Substitutions in a minibinder against a plant oxidoreductase

Our target is an NADP-dependent oxidoreductase domain-containing protein from green plants.

The target sequence: MQVIAETLPALQKLKETGLVRYIGITGLPLKIFKYILDRVEPGVVNAVLSYCHYSLNDSSLESVVPYLESKGVGIINASLLSMGLLTEQGPPAWHPAPHEVKAACRRAAEYAQAHGSNISQLAIKWALQNESITSHLIGFSKPQQVYDNVETVMTALTADEKKVLDEVLKILAPVHNTTWPSGRPENN

The starting binder, 67 residues long: GRRRRRVIFLGPDDDDDDSLDSLFNELSSDVSVFVIVEDDETGELRMIVANPNSVASFSLFVVDFDD

Backbone model:
């Protein structure tokens, strides 16, 4: 594997010179983290980024947290909105999730909206409650989205939001932990 | 035990509507490697994703908070 034999050793040299502060790996299947981290020197990889496995509809990242911690790597969760599944707008047309996952997430978003809540805010607040996954990555395209997300992060779930969240989790339960090959078909 | 909570806002790179969509477009199906670099003068962080065919760079804005 070129990542193990060539890429990571080269980046480690750059980190040793101070040009790189941290080195990370990211991938869709959680097993790739174990494969790589078992085959590189301790301390070369500083962080892993998981973008599909810690959200309202998938919590499988938790199963590898003890292993990742045993390797001394930081864990960055970029899965909060499930690549758009957990938004009022819905995912991009190319989203590779199976129909049943897309349909359940759509129903959950509609349920939240009908009951005065926003599915994305619920998803963010839910993810932030996990004490074992402490670093979360959120994107934006417009500055207002940053302000809205900071407000969401700083605001606890209300009693009404907790009730809506409980029902959302029931709607998502039949598809919980259902995965797909990658975030983009051409990246498989 | 208690840990500092961290939210990292990923800044847009160039032309995309959403910075996470831009990041996901750079990722391979198996594994991608990224680095975080720190500006010596400002302390600002950037995430750089490198593939054999491209390089993408994203600003990181970190918000730390205690429980």
């Amino acid at each position: 594997m070129q990542v193990i034999a060539e890429t990571l050793p080269a980046l480690q040299k750059l980190k040793e010179t101070g040009l790189v502060r941290y080195i990370g790996i990211t991938g869709l299947p959680l097993k790739i983290f174990k494969y790589i981290l078992d085959r590189v020197e301790p301390g070369v990889v500083n962080a892993v980024l998981s973008y599909c496995h810690y959200s309202l509809n998938d919590s499988s990242l938790e199963s590898v947290v003890p292993y990742l911690e045993s390797k001394g790597v930081g864990i960055i969760n970029a899965s909060l909105l499930s690549m758009g599944l957990l938004t009022e707008q819905g995912p991009p047309a190319w989203h590779p999730a199976p129909h049943e996952v897309k349909a359940a997430c759509r129903r959950a978003a509609e349920y939240a909206q009908a009951h005065g809540s926003n599915i994305s805010q619920l998803a963010i607040k839910w993810a932030l409650q996990n004490e074992s996954i402490t670093s979360h990555l959120i994107g934006f395209s417009k500055p207002q989205q940053v302000y809205d997300n900071v407000e969401t992060v700083m605001t606890a779930l209300t009693a009404d939001e907790k009730k809506v969240l409980d029902e959302v989790l029931k709607i998502l339960a039949p598809v919980h932990n259902t995965t797909w090959p990658s975030g983009r078909p051409e990246n498989n | 035990g208690r840990r500092r909570r961290r939210v990292i806002f990923l800044g847009p790179d160039d032309d995309d509507d959403d910075s996470l969509d831009s990041l996901f477009n750079e990722l391979s199906s198996d594994v991608s490697v990224f680095v975080i670099v720190e500006d010596d003068e400002t302390g600002e962080l950037r995430m750089i994703v490198a593939n054999p065919n491209s390089v993408a760079s994203f600003s990181l804005f970190v918000v730390d908070f205690d429980d």

Every structure here, and every gain, loss or tie in binding, is a computed estimate rather than a measurement.

We begin in the binder with R to Y at position 6, D to E at 18 and E to Q at 38. R6, in the first strand, pairs its backbone with target T134 and H136 and rests against S135. D18 grazes the target, and E38 forms a salt bridge with target R21. Against the starting design, this variant likely ties on binding. Y6 keeps the backbone pairing, while the S135 contact and the bridge fade, so neither seems essential. The starting design remains our incumbent, the best so far.

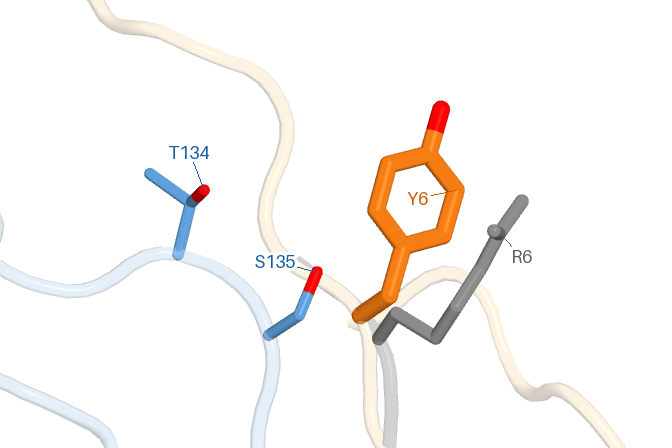
R to Y at binder position 6 near target T134 and S135, with the old side chain gray, the new one orange and target residues blue. These views use one predicted model apiece and draw its polar contacts as dashes; the text counts only contacts that most of the models share.

Next come R to K at position 2, S to E at 22 and S to A at 32. R2 and the helix residue S22 have no steady partner; S32, in the second strand, pairs with the backbone of target T26. Modelled in complex, this variant seems a stronger binder. A32 keeps that pairing, and binder E22 and N25 now lie against target W94. Better helix packing may explain the gain, and all three substitutions carry forward.

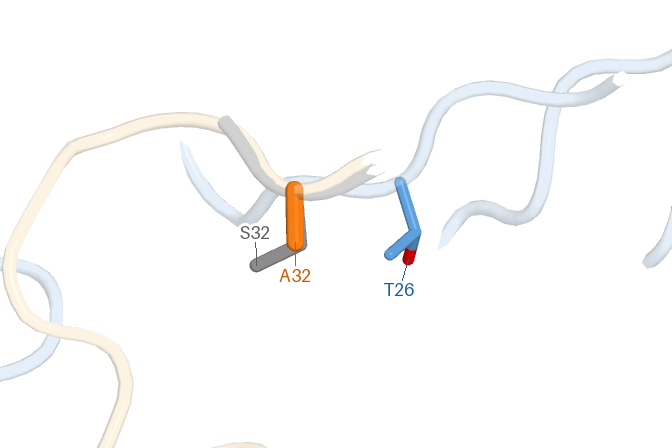
S to A at binder position 32, beside target T26.

Now take F to K at position 24, D to F at 30 and F to Y at 65. F24 packs from the helix against target L49, Y51 and M83. The loop residue D30 touches target P29 and I32 and hydrogen-bonds to S182, while F65 meets target M154. These swaps are predicted to leave a much weaker binder. Y65 finds new contacts, but K24 loses its hold and F30 only brushes the surface. Trading a ring for a charge on a hydrophobic patch is a plausible cause.

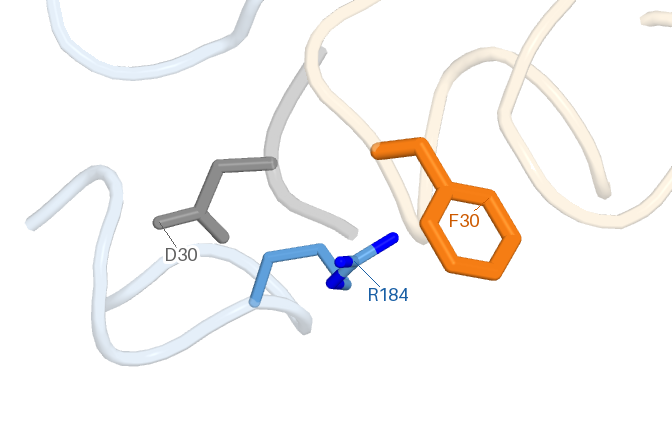
D to F at binder position 30 near target R184, with the old binder laid onto the new pose.

Suppose we make R to M at position 4, L to M at 10 and F to L at 34. R4 skims target T134. L10 pairs with target I138 and F140 and touches L137; F34 lies across target G24, I25, T26 and L49. So edited, the binder is expected to bind less strongly. M4 and M10 behave like their predecessors, but L34 no longer reaches I25 or T26, suggesting that leucine underfills the site.

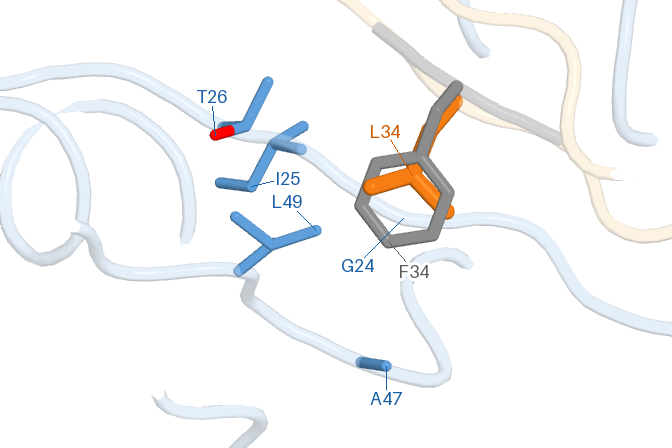
F to L at binder position 34, with target G24, I25, T26, A47 and L49.

Consider R to W at position 3 with F to Y at 34. R3 hydrogen-bonds to the backbone of target E131 and touches T134, and F34 sits as before. This variant shows poorer predicted binding. W3 has no lasting contact, whereas Y34 keeps those of phenylalanine. The cost could be the lost arginine bond, or a hydroxyl placed in greasy surroundings.

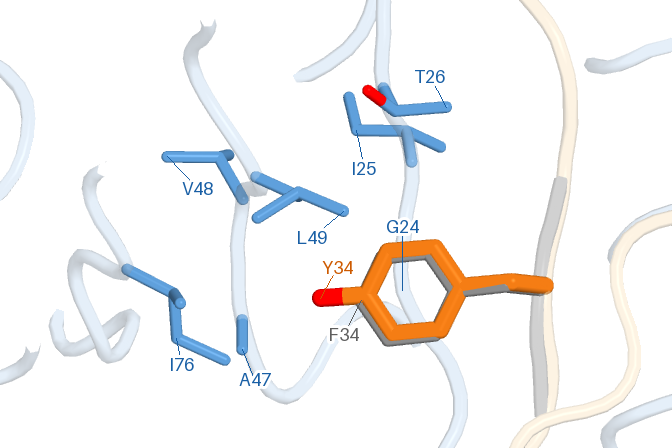
F to Y at binder position 34, among target G24 to T26, A47 to L49 and I76.

We turn to R to Q at position 5 and G to R at 11, both in the first strand. R5 hydrogen-bonds to the backbone of target L128, and G11 hardly reaches target F140. Against the incumbent, this pair likely wins. Q5 keeps the L128 bond and adds bonds to the target's N130 backbone and H136, while R11 packs against F140. An amide can both donate and accept hydrogen bonds, which may suit this niche. This becomes the incumbent.

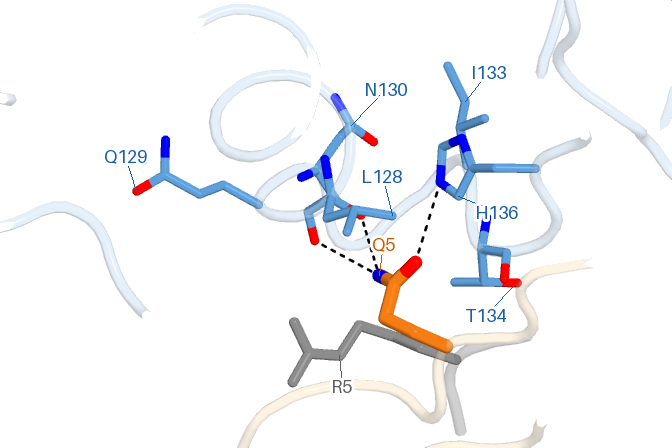
R to Q at binder position 5, with target L128, Q129, N130, I133, T134 and H136.

Next we combine Q to L at position 5, R to M at 6 and F to Y at 34. Q5 holds those hydrogen bonds, R6 pairs with target T134 and H136, and F34 covers target G24 to T26. The modelled variant looks a far weaker binder. Y34 gains a bond to the backbone of target A47, but the pose shifts: M6 takes over the partners of binder I8, and L5 moves to target I138. The strand appears to slip by two residues, perhaps because it has lost a polar anchor.

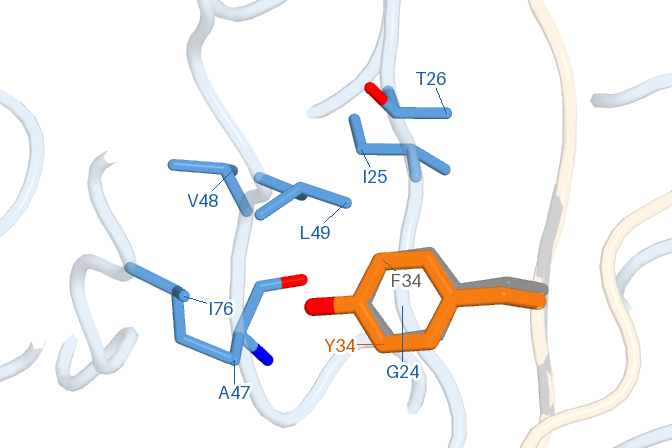
F to Y at binder position 34, shown with target G24 to T26, A47 to L49 and I76.

In the helix, we try E to L at position 22, F to D at 24 and L to S at 27. E22 touches target W94, F24 packs against target L49, Y51 and A78, and L27 makes a backbone bond with target R184. Swapping these in is expected to weaken binding greatly. L22 and S27 lose contact, and D24 bonds to target S79 and touches M83 but abandons the ring's partners. Again, a charge seems a poor replacement for that ring.

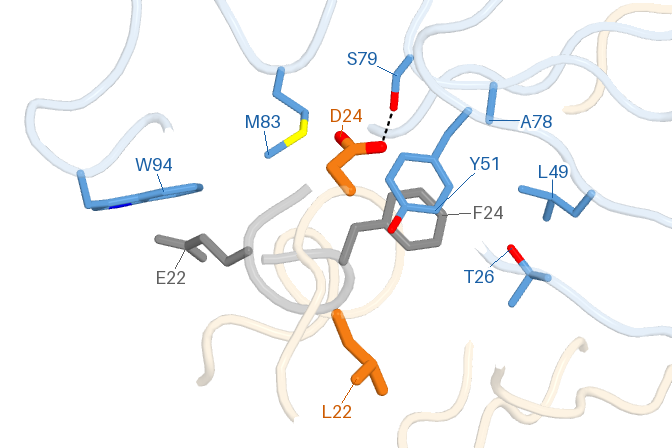
F to D at binder position 24 and E to L at 22, with target L49, Y51, A78, S79, M83 and W94.

What about L to F at position 10 and R to K at 11? L10 pairs with target I138 and F140 and lies over G139; R11 leans on F140. With these substitutions, the binder is predicted to bind less strongly. F10 touches more, adding target L137 and I138, and K11 still meets F140. Yet binder D21 and D30 lose hydrogen bonds to target S79 and S182, so the larger ring may disturb the fit elsewhere.

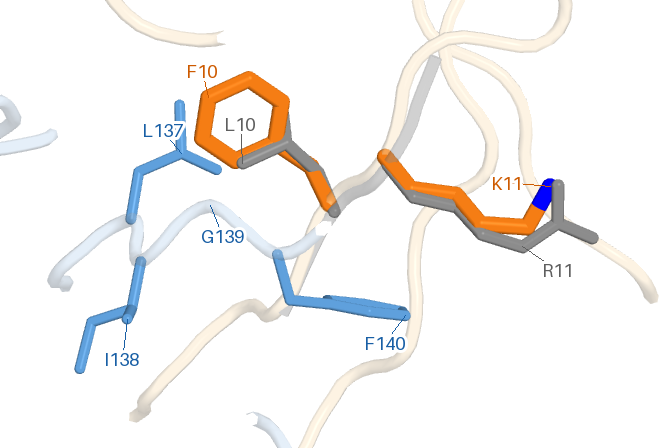
L to F at binder position 10 and R to K at 11, along target L137 to F140.

Here is L to F at position 10 again, with R to K at 3 and Q to V at 5. L10 sits as before, R3 touches target T134, and Q5 bonds to target L128, N130 and H136. The variant shows poorer computed binding. F10 again packs more widely, but K3 and V5 scarcely reach the target. Valine has no side-chain hydrogen bonds to offer, which probably contributes.

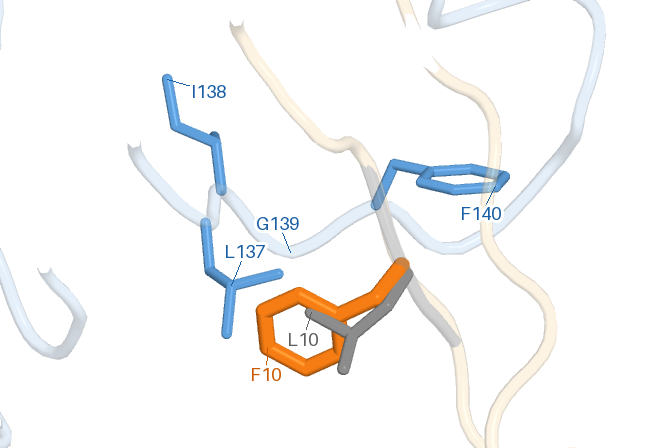
L to F at binder position 10, along target L137 to F140.

Now for S to T at position 29 and M to G at 47. The loop residue S29 brushes target G183, and M47, in the third strand, packs against target L49. Against the incumbent, this variant likely loses by a wide margin. T29 stays peripheral, and G47 has no steady contact. Glycine removes hydrophobic packing and tends to destabilize strands, although a branched threonine might also strain the loop.

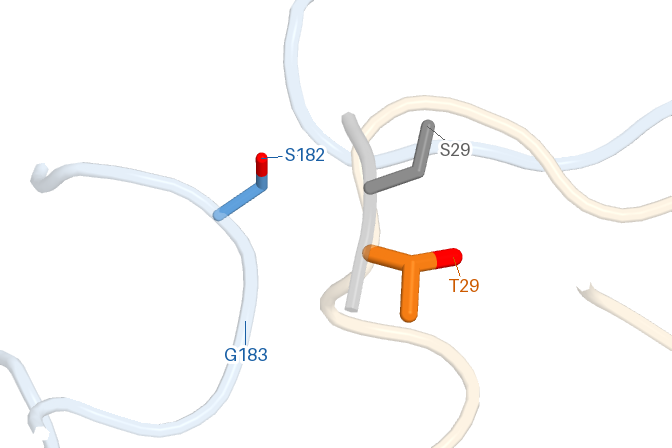
S to T at binder position 29 near target S182 and G183, with the old binder laid onto the new pose.

Then come R to M at position 11, D to Y at 30 and A to I at 32. R11 rests on target F140, D30 touches target P29 and bonds to S182, and A32 pairs with target T26. In the model, this seems a much weaker binder. All three new side chains add packing: M11 on target K142 and P143, Y30 on I32 and R184, and I32 of the binder on T26. That hardly explains the loss, though both aromatic replacements of D30 give up its hydrogen bond.

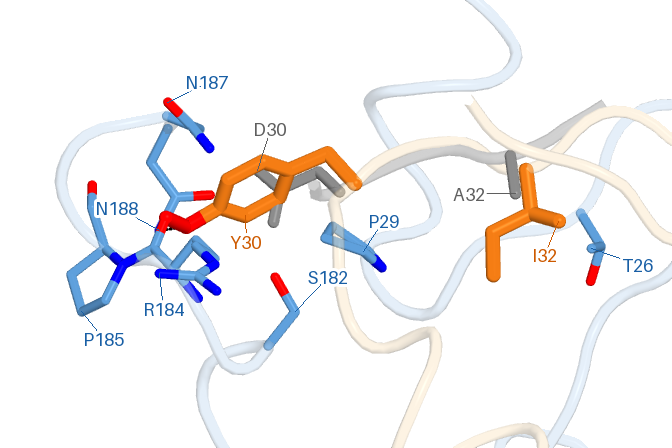
D to Y at binder position 30 and A to I at 32, with target T26, P29, S182, R184, P185, N187 and N188.

We move to L to A at position 10, S to G at 28 and P to E at 52. L10 lies over target G139, S28 hydrogen-bonds to target N188, and P52 has no steady partner. These swaps should, by prediction, give a stronger binder. A10 keeps the backbone pairing and touches target L137, while G28 and E52 only graze the surface. Binder L20 now packs against target L137 and G139, so a smaller residue at 10 may let the helix settle in. We carry all three forward.

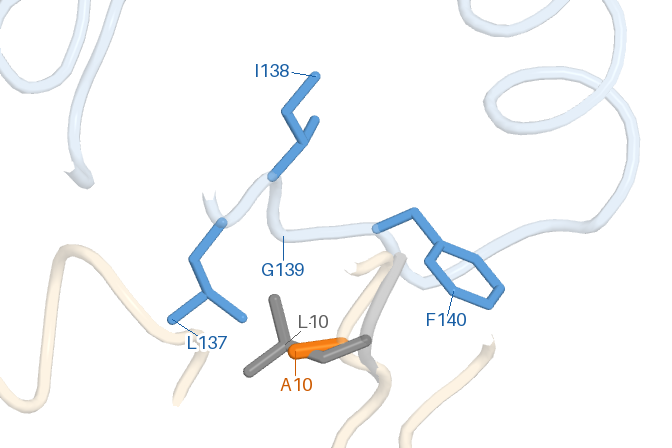
L to A at binder position 10, along target L137 to F140.

Take K to H at position 2, V to W at 7 and A to W at 10. K2 skims target E131, V7 packs against target L128, I138 and V153, and A10 pairs with I138 and F140. Edited this way, the binder is expected to bind far less strongly. H2 makes no steady contact. W7 additionally reaches target I124, but W10 loses the backbone pairing with I138, suggesting that this much bulk pries the strands apart.

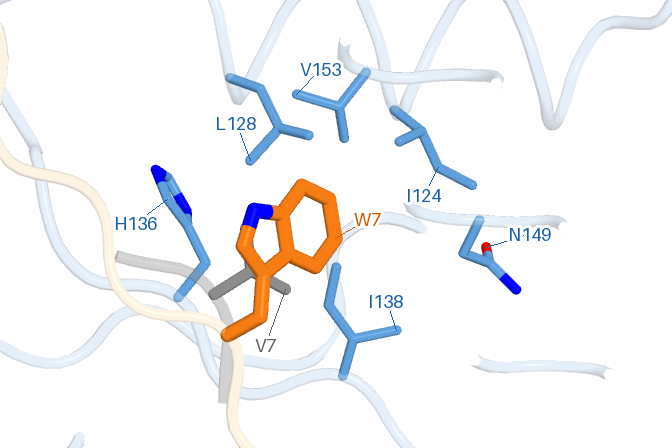
V to W at binder position 7, with target I124, L128, H136, I138, N149 and V153.

Next are R to K at position 4, F to W at 24 and I to P at 36. R4 grazes target T134, F24 covers target L49, Y51 and A78, and I36 pairs with the backbone of target R21 and Y22. This variant shows poorer predicted binding. K4 changes little, and W24 stays packed and bonds to target S79. P36 still touches Y22 but loses the pairing. Proline lacks a backbone amide hydrogen, making it the natural suspect.

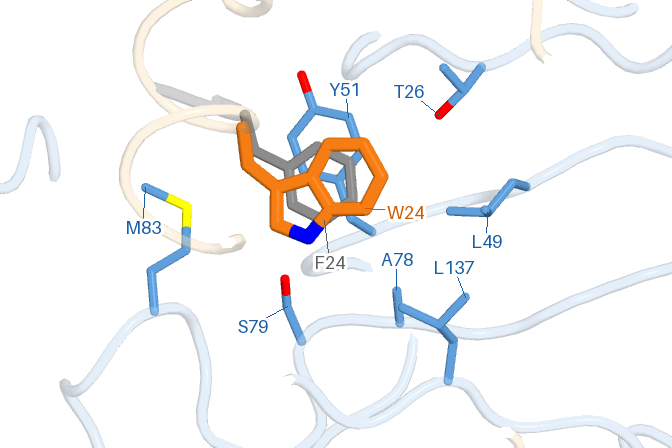
F to W at binder position 24, with target T26, L49, Y51, A78, S79, M83 and L137.

Consider N to H at position 25, S to G at 29 and V to L at 63. N25 touches target W94, S29 touches target S182, and V63, in the fourth strand, has no steady partner. Against the incumbent, this combination likely wins. H25 stays on W94, G29 makes a backbone bond with target L28, and L63 reaches target V150. Glycine's flexibility and leucine's extra length may both help, and all three substitutions are kept.

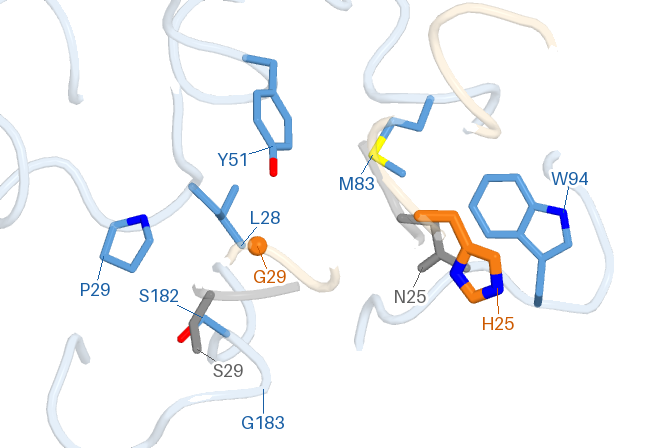
S to G at binder position 29 and N to H at 25, with target L28, P29, Y51, M83, W94, S182 and G183.

That variant is the best overall, predicted to bind far better than the start, with a confidently modelled interface.

Its sequence: GKRRQRVIFARPDDDDDDSLDELFHELGGDVAVFVIVEDDETGELRMIVANENSVASFSLFVLDFDD

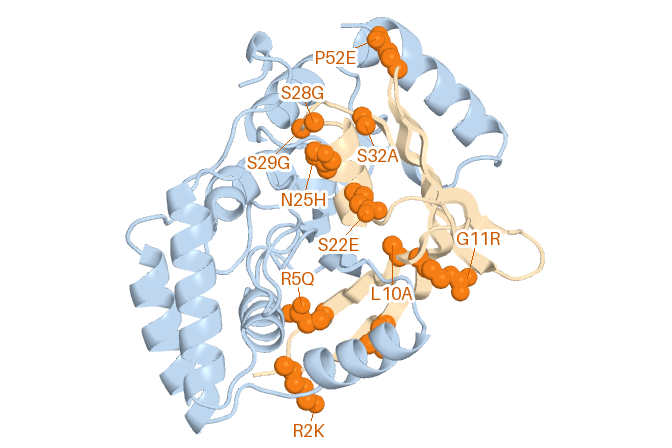
The whole final complex, with the target pale blue, the binder pale orange and side chains that differ from the start as orange spheres.

So what does this target want? Since the substitutions always come in groups, our lessons about single positions are inferences. The predictions favor two binder strands with intact backbone pairing: positions 6, 8 and 10 along target T134 to F140, and 32, 34 and 36 along target R21 to T26. Hydrophobic side chains accompany them, with binder V7 and F9 against target I138, and V33 and V35 against target L11. Phenylalanine is preferred at 34, and again at 24, where it covers target L49, Y51, A78 and M83.

Around that core, the models favor small residues at binder positions 10 and 32, glycines at 28 and 29, and glutamine at 5 to bond with the target backbone. They also favor arginine at 3 and 11, aspartate at 30 to meet target R184, histidine at 25 against target W94, and leucine at 63 against target V150. They argue against charge at 24, bulk at 10, aromatics at 30, hydrophobic residues at 5, proline at 36 and glycine at 47. Extra side-chain contact, on its own, is no promise of better predicted binding.